Substitutions in a nanobody designed against a ribonuclease P protein

The starting design was a nanobody (VHH) modelled against the protein component of ribonuclease P from Bacteroidales, with its CDR loops lying across the target's strands and reaching an adjoining helix and loops. All structures and changes in binding described here were computed from predicted complexes, and none was measured.

Target sequence: MANTLHKSERLDKKKVIEKMFSGGSRSFSVFPLRVVYLPVEEMEAPASILISVSKRRFKRAVKRNRVKRQIREAYRMNKHELLHVLEEKQCRLAIAFIYLSDQLVASSLVEERIKTALARIAENL

Starting nanobody: QLQLVESGGGLVQAGGSMRLSCAASRNVDDYFMGWHRQAPGKQRELVAKIFDHFTSYADSVKGRFTISRDNTKNTVYLQMNSLKVEDTAVYYCAATDSDINKTYWGQGTQVTVSS

Modelled complex:
Amino acid sequence: MANTLHKSERLDKKKVIEKMFSGGSRSFSVFPLRVVYLPVEEMEAPASILISVSKRRFKRAVKRNRVKRQIREAYRMNKHELLHVLEEKQCRLAIAFIYLSDQLVASSLVEERIKTALARIAENL
Amino acid sequence: QLQLVESGGGLVQAGGSMRLSCAASRNVDDYFMGWHRQAPGKQRELVAKIFDHFTSYADSVKGRFTISRDNTKNTVYLQMNSLKVEDTAVYYCAATDSDINKTYWGQGTQVTVSS
Repeated sequence: MANTLHKSERLDKKKVIEKMFSGGSRSFSVFPLRVVYLPVEEMEAPASILISVSKRRFKRAVKRNRVKRQIREAYRMNKHELLHVLEEKQCRLAIAFIYLSDQLVASSLVEERIKTALARIAENL
Repeated sequence: QLQLVESGGGLVQAGGSMRLSCAASRNVDDYFMGWHRQAPGKQRELVAKIFDHFTSYADSVKGRFTISRDNTKNTVYLQMNSLKVEDTAVYYCAATDSDINKTYWGQGTQVTVSS
């Protein structure tokens, strides 16, 4: 179960998403990703994620879904240290990963950038 | 330096529509883009924000205003429908780079809604 991504880890609450983009969140870039995160009061999982690859980047769904899979796999494999820190600090986070490139990149690059992003979040908790 | 230029303001009757444009001097994909407004004698207030396709709105404009962007033109829009006299203000485009905690502002464009 260590590398699963449960339904409770999916960020789909519209009010939380609206709040993330209304000015109360923290954000940074680790190209090709923009990372936005917001503490939430109550949530089943310590973190929930949203992955966004817009039609502005890739008109074809196959490419968007490929990028989403790359990001999801990278998160799933590398989330555990962040989740441990969140549990210890009794924090809950909503996190958005937003793809900023018009080009596909290697899965190894996506994983490196996700690892960097998750470490930065943990360091600033 | 990032420069922002608003256009599209003017005089409109209540109930009417107007679209504001904000042209950026370079790519703004990594910025939080927004519209603010300042009515006479009031403080500047946030109207709408957009990052990528994510949007948020002040309660006073929800359902009437729509923020959008055209990634090929480095331009952000504010479509204003069902305009009210209380929407009269100078409207400012803003771009925020939260990595350096800096906000760039346009010069503003006047919107006047007459009854």

Residues are numbered sequentially along each chain, not by an antibody scheme. The centre of the interface was aromatic. In CDR2, Phe54 lay among the target's Ile17, Phe21, Leu50, Ser52 and Ile98, and Phe51 rested on target Phe21, Arg34 and Ile98. From CDR1, Phe32 met target Phe21 and Ser27. Around this centre, the binder's Asp29, Asp52 and Asp99 formed salt bridges with target Arg57, Arg56 and Arg34, respectively, and its Ser56 and Ser98 supplied hydrogen bonds. Each step was made on, and compared with, the parent sequence, meaning the best design up to that point. Substitutions always refer to the binder.

Step 1. In simulations of the complex, the variant combining Asp29 to Trp, Asp30 to Tyr and Asp99 to Gln was predicted to bind less favorably than the parent sequence. Asp29 in CDR1 and Asp99 in CDR3 had paired with target Arg57 and Arg34, while Asp30 had leaned on target Leu100. The variant could not be placed reliably, so its contacts were unknown. Removing negative charge opposite an arginine-rich surface was a plausible cause, although no single substitution could be blamed.

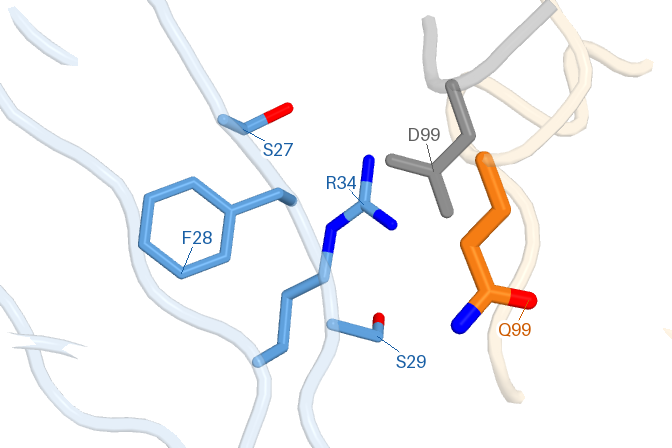
Asp99 to Gln beside target Ser27, Phe28, Ser29 and Arg34, with the old side chain in gray, the new one in orange and target residues in blue. Each close-up shows one of several predicted models, with close polar atoms joined by dashes; the description keeps to bonds found in a majority of the models.

Step 2. If Phe32 in CDR1 were changed to Arg, binding would probably be compromised, according to the model. The ring had covered target Phe21 and Ser27, and no dependable arrangement of the complex emerged with arginine. A flexible, positively charged side chain was presumably a poor partner for the nonpolar ring of target Phe21.

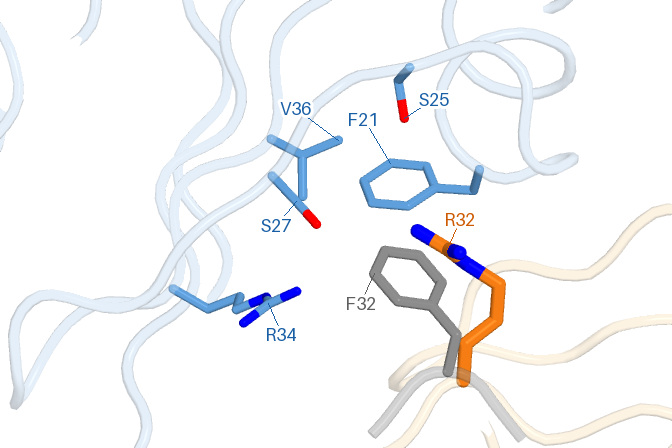
Phe32 to Arg, shown with target Phe21, Ser27, Arg34 and Val36.

Step 3. When Phe54 to Leu was introduced in CDR2, the predicted verdict for binding was impairment. Phe54 had occupied the largely hydrophobic patch around target Ile17, Phe21, Leu50 and Ile98, and the variant's position on the target was uncertain. Leucine is also nonpolar, which suggested that the size or flat shape of the ring mattered as well.

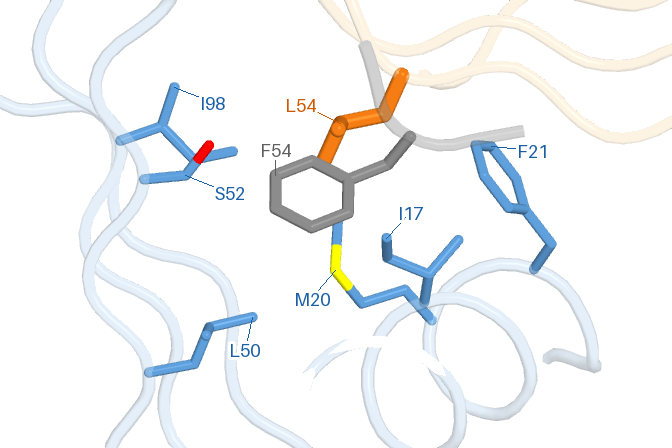
Phe54 to Leu among target Ile17, Phe21, Leu50 and Ile98.

Step 4. The Asp52 to Ala variant was computed to bind less favorably than the parent sequence. This CDR2 aspartate had formed a salt bridge with target Arg56, which a methyl group cannot do. That loss may have accounted for the result, but the modelled complex was too uncertain to confirm it.

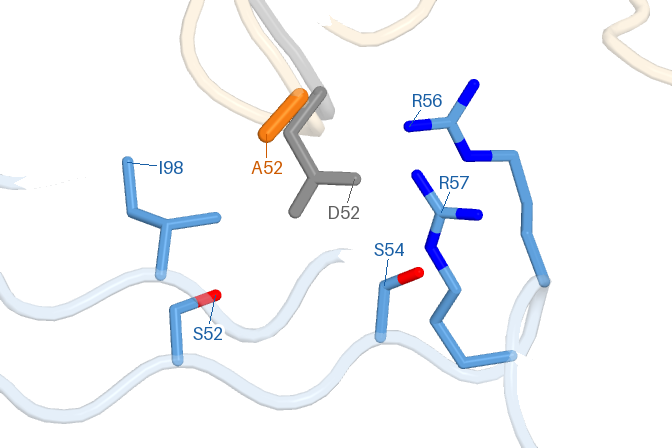
Asp52 to Ala near target Ser54, Arg56 and Ile98, with the designs superimposed.

Step 5. Were Phe54 changed to Pro, binding would be expected to suffer. Proline removed the ring that had spanned the patch between target Phe21 and Ile98, and the model found no convincing binding mode. Because proline also restricts the backbone, it may have distorted CDR2. The starting design remained the parent sequence.

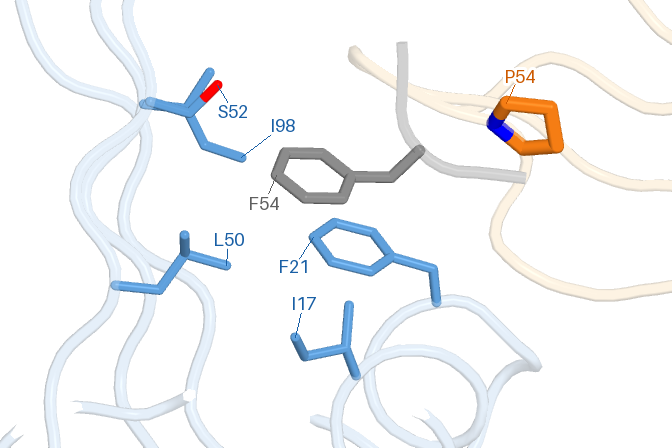
Phe54 to Pro in an overlay of the designs, with target Ile17, Phe21, Leu50 and Ile98.

Step 6. With His53 to Asp in CDR2, the computed verdict was a large improvement. Histidine had only grazed target Ser52, whereas aspartate formed a hydrogen bond with target Ser54 and a salt bridge with target Arg56. Framework Asn71 lost its contact with that arginine. A nearly idle position had apparently gained a charge complementary to the target's basic loop, and Asp53 was carried forward.

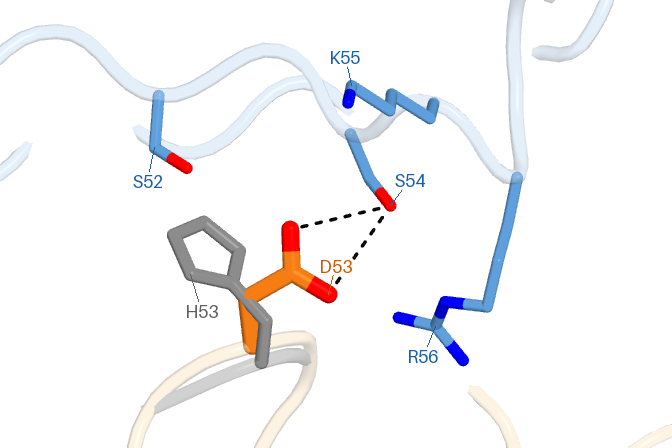
His53 to Asp beside target Ser52, Ser54, Lys55 and Arg56.

Step 7. In the simulated complex, the Ser56 to Tyr variant was predicted to bind more favorably than the parent sequence. This CDR2 serine had hydrogen-bonded to the backbone of target Phe21 and rested against target Ser22. Tyrosine gave up the hydrogen bond but stayed against Ser22, while the binder's Asp53 settled onto target Ser54. The broader surface of a ring may have outweighed the lost bond, though the contacts explained this only partly. Tyr56 was retained.

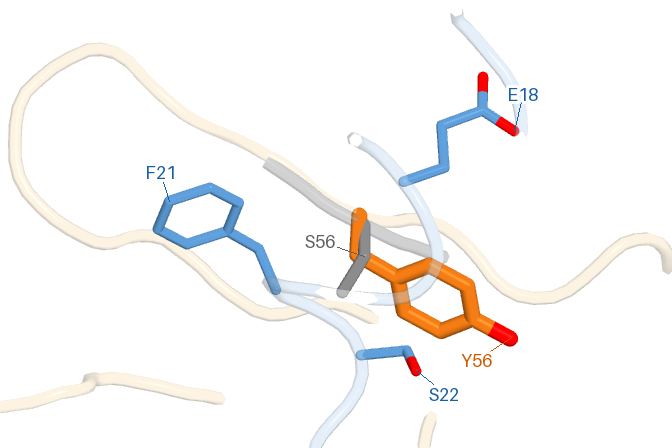
Ser56 to Tyr, shown with target Glu18, Phe21 and Ser22.

Step 8. If Asp52 were changed to Gly, predicted binding would be severely compromised. In the parent sequence, Asp52 both paired with target Arg56 and lay against target Ile98. Glycine has no side chain for either role, and the variant had no trustworthy placement. Added flexibility in CDR2 may have compounded the loss.

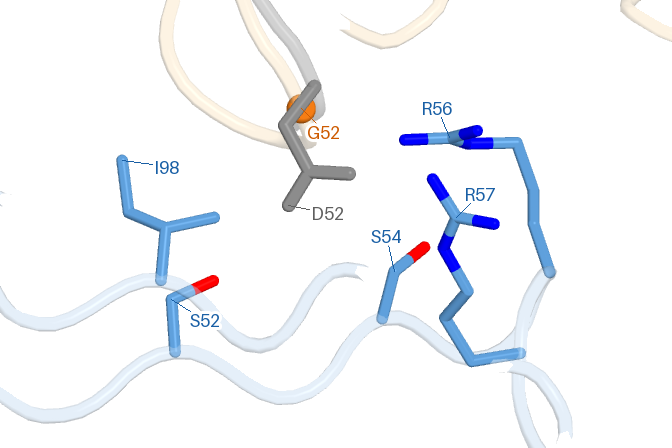
Asp52 to Gly near target Ser54, Arg56, Arg57 and Ile98.

Step 9. For Asp52 to Ile, the modelled verdict was a large impairment. Isoleucine only brushed target Ser54, Arg56, Ile98 and Leu100, and the salt bridge at this position was gone. The binder's Asp29 also lost its bridge to target Arg57, and Asp53 its packing against target Ser54. The branched side chain seemed to forfeit charge pairing without gaining useful hydrophobic contact.

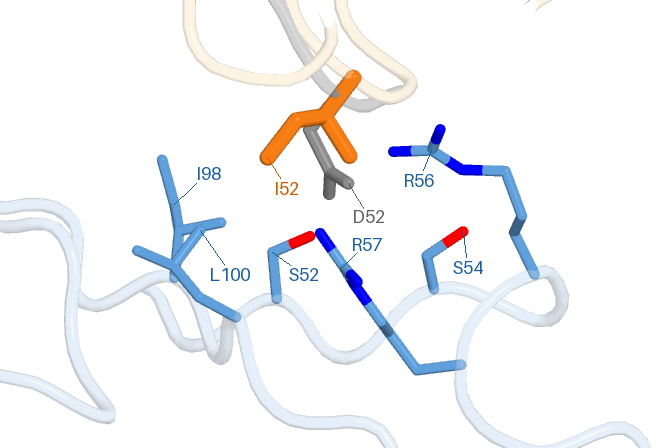
Asp52 to Ile amid target Ser54, Arg56, Ile98 and Leu100.

Step 10. In simulations, the variant carrying Asp52 to Tyr, Phe54 to Leu and Ser98 to Asn was predicted to bind far less favorably than the parent sequence. Tyr52 lay on target Arg34, Ile98 and Leu100, but Leu54 did not reach target Ile17 or Leu50 as the ring had. In CDR3, Asn98 exchanged the serine's hydrogen bonds with target Ser27 and Arg34 for bonding to the backbone of target Ser25. The nanobody shifted, bringing its Lys49 onto target Phe21 while breaking the salt bridge to target Arg57 and the hydrogen bond to target Ser54. Step 3 made Leu54 a likely contributor, although its share could not be separated.

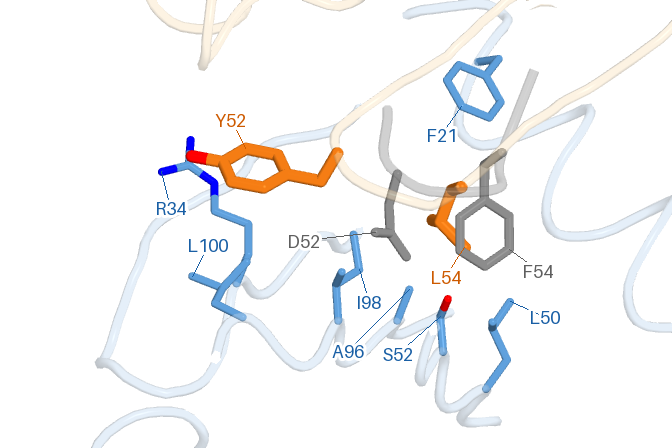
Phe54 to Leu and Asp52 to Tyr, with target Phe21, Arg34, Leu50, Ile98 and Leu100.

Step 11. If Asp52 were changed to Phe, binding would probably be weakened, by the model's estimate. The ring met target Leu100 in place of Arg56 and Ile98. Elsewhere, the binder gained contacts with target Glu18 and Ser22, but its Asp29 parted from target Arg57, Phe32 from target Ser27, and Asp99 from the backbone of target Ser29. The penalty was smaller than with glycine or isoleucine, suggesting that a ring offered partial compensation.

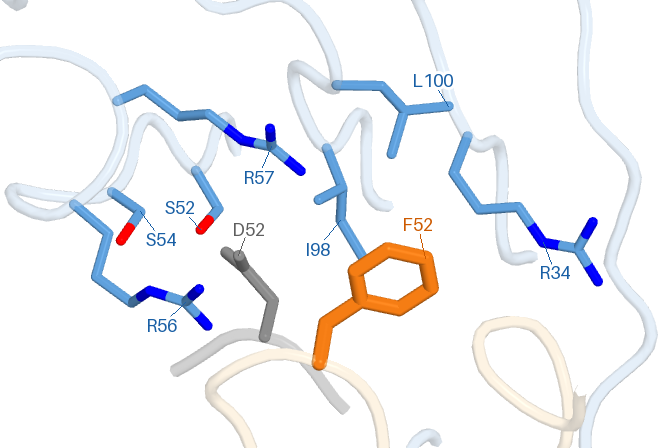
Asp52 to Phe near target Arg34, Arg56, Ile98 and Leu100.

Step 12. When Asp52 to Tyr, Ser98 to Gly and Asp99 to Glu were introduced together, the predicted verdict was improvement. Tyr52 again traded the bridge to target Arg56 for packing on target Arg34, Ile98 and Leu100, and Asp29 lost its pairing with target Arg57. In CDR3, hydrogen bonds from Ser98 to target Ser27 and Arg34, and from Asp99 to target Ser29, gave way to main-chain bonds from Gly98 and Glu99 to target Arg26 and the backbone of Ser27. Glu99 kept the bridge to target Arg34, added another to Arg120 and lay against Phe28. The binder's Asp30 also packed against target Arg34, and its Leu46 and Lys49 engaged target Ser22. Glycine may have let CDR3 approach the target strand, with the longer glutamate reaching further. Since Tyr52 had made the same contacts in step 10, the accompanying residues appeared decisive. All three substitutions were carried forward, with none individually credited.

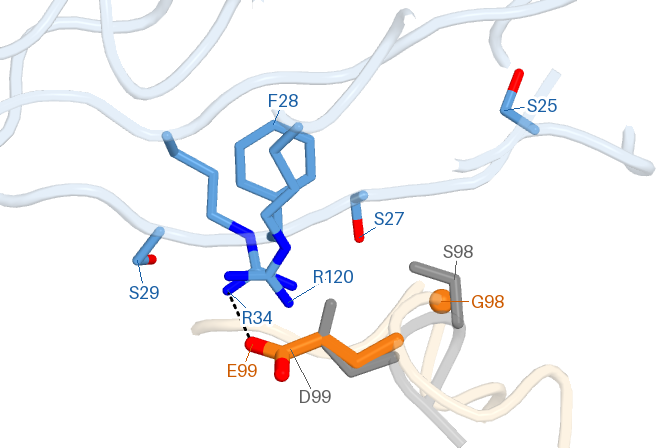
Asp99 to Glu and Ser98 to Gly in superimposed designs, beside target Ser27, Phe28, Arg34 and Arg120.

Step 13. The Phe32 to Ser variant was computed to bind less favorably than the parent sequence. Phenylalanine had covered target Phe21, Ser27 and Val36, whereas serine held no lasting contact, and the binder's Lys49 lost its hydrogen bond to the backbone of target Ser22. Together with step 2, this pointed to a need for nonpolar bulk at position 32.

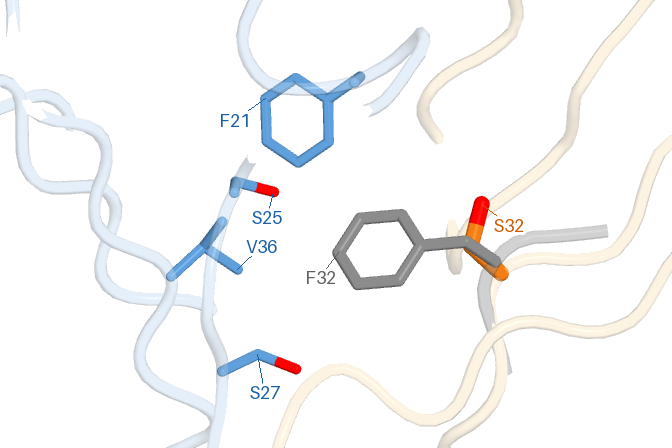
Phe32 to Ser, shown with target Phe21, Ser25, Ser27 and Val36.

Step 14. If Tyr52 to Ile, Asp53 to Tyr and Phe54 to Val were made together, binding would be expected to deteriorate greatly. These substitutions removed the ring lying on target Arg34 and Leu100, the carboxylate paired with target Arg56, and the ring in the patch around target Phe21. No reliable complex was predicted. Earlier steps made the losses at positions 53 and 54 plausible causes, but their effects were not isolated here.

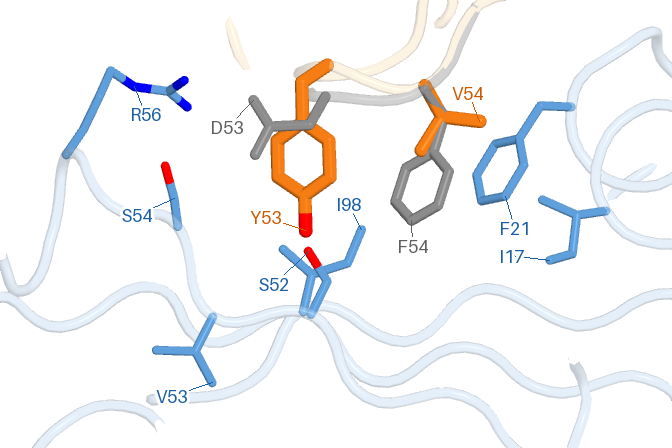
Asp53 to Tyr and Phe54 to Val in an overlay of the designs, with target Phe21, Ser54, Arg56 and Ile98.

Step 15. With Asp29 to Glu, Lys49 to Gln and Tyr56 to Phe, the computed verdict was improvement. Asp29 had no longer held a stable contact, and glutamate only just reached target Arg57. In CDR2, Lys49 had touched target Ser22 and bonded to its backbone, whereas Gln49 bonded to the backbone of target Phe21. Phe56 rested on target Ser22 as tyrosine had. Removing a positive charge near a basic target may have helped, but these small contact changes did not clearly explain the gain. All three substitutions were kept.

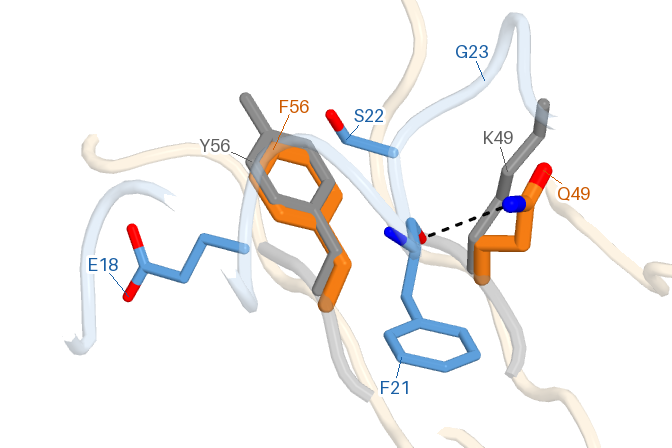
Lys49 to Gln and Tyr56 to Phe beside target Glu18, Phe21, Ser22 and Gly23.

Step 16. In simulations, the Asp30 to Glu variant was predicted to bind about as favorably as the parent sequence. Either acid at this CDR1 position engaged target Arg34 through a salt bridge, packing and a hydrogen bond from the binder's backbone, although Phe32 lost contact with target Val36 in the variant. The site appeared to tolerate the extra length, and Asp30 was left in place.

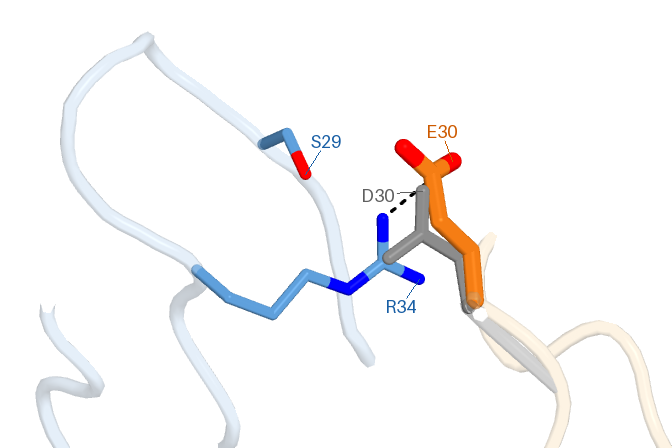
Asp30 to Glu, shown with target Ser29 and Arg34.

The best design overall came from step 15. It carried Asp29 to Glu, Lys49 to Gln, Asp52 to Tyr, His53 to Asp, Ser56 to Phe, Ser98 to Gly and Asp99 to Glu. Its interface was modelled with confidence, and its predicted binding was far better than that of the starting design.

Final nanobody: QLQLVESGGGLVQAGGSMRLSCAASRNVEDYFMGWHRQAPGKQRELVAQIFYDFTFYADSVKGRFTISRDNTKNTVYLQMNSLKVEDTAVYYCAATDGEINKTYWGQGTQVTVSS

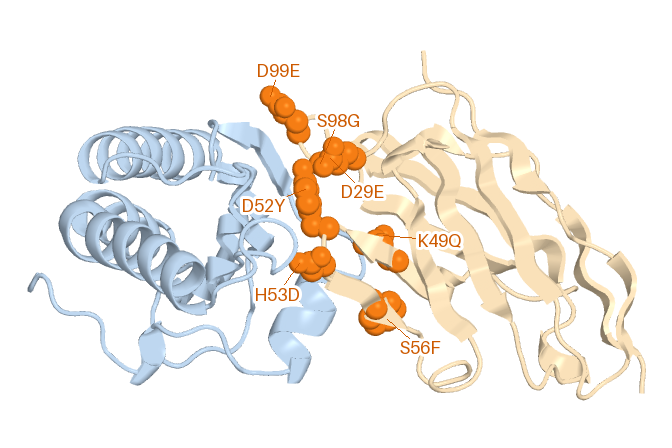
The whole final complex, with the target in pale blue, the binder in pale orange and side chains that differ from the start as orange spheres.

Against this target, the predictions favored an aromatic centre bordered by acidic residues. The binder's Phe32, Phe51 and Phe54 together covered target Phe21, Val36, Leu50 and Ile98, although Phe51 was never varied. At the border, Asp53 opposite target Ser54 and Arg56 gave the clearest gain from a single substitution. Either acid served at position 30 opposite target Arg34, and a ring suited position 56 beside target Ser22. Tyr52, Gly98 and Glu99 were favored as a set, combining packing on target Arg34, Ile98 and Leu100 with backbone pairing at target Ser27 and a salt bridge to target Arg120. Glu29 and Gln49 were likewise supported only in combination, alongside Phe56. The predictions disfavored serine or arginine at position 32, smaller side chains at position 54, stripping the acids from CDR1 and CDR3 together, and replacing Asp52 on its own with glycine or a nonpolar residue.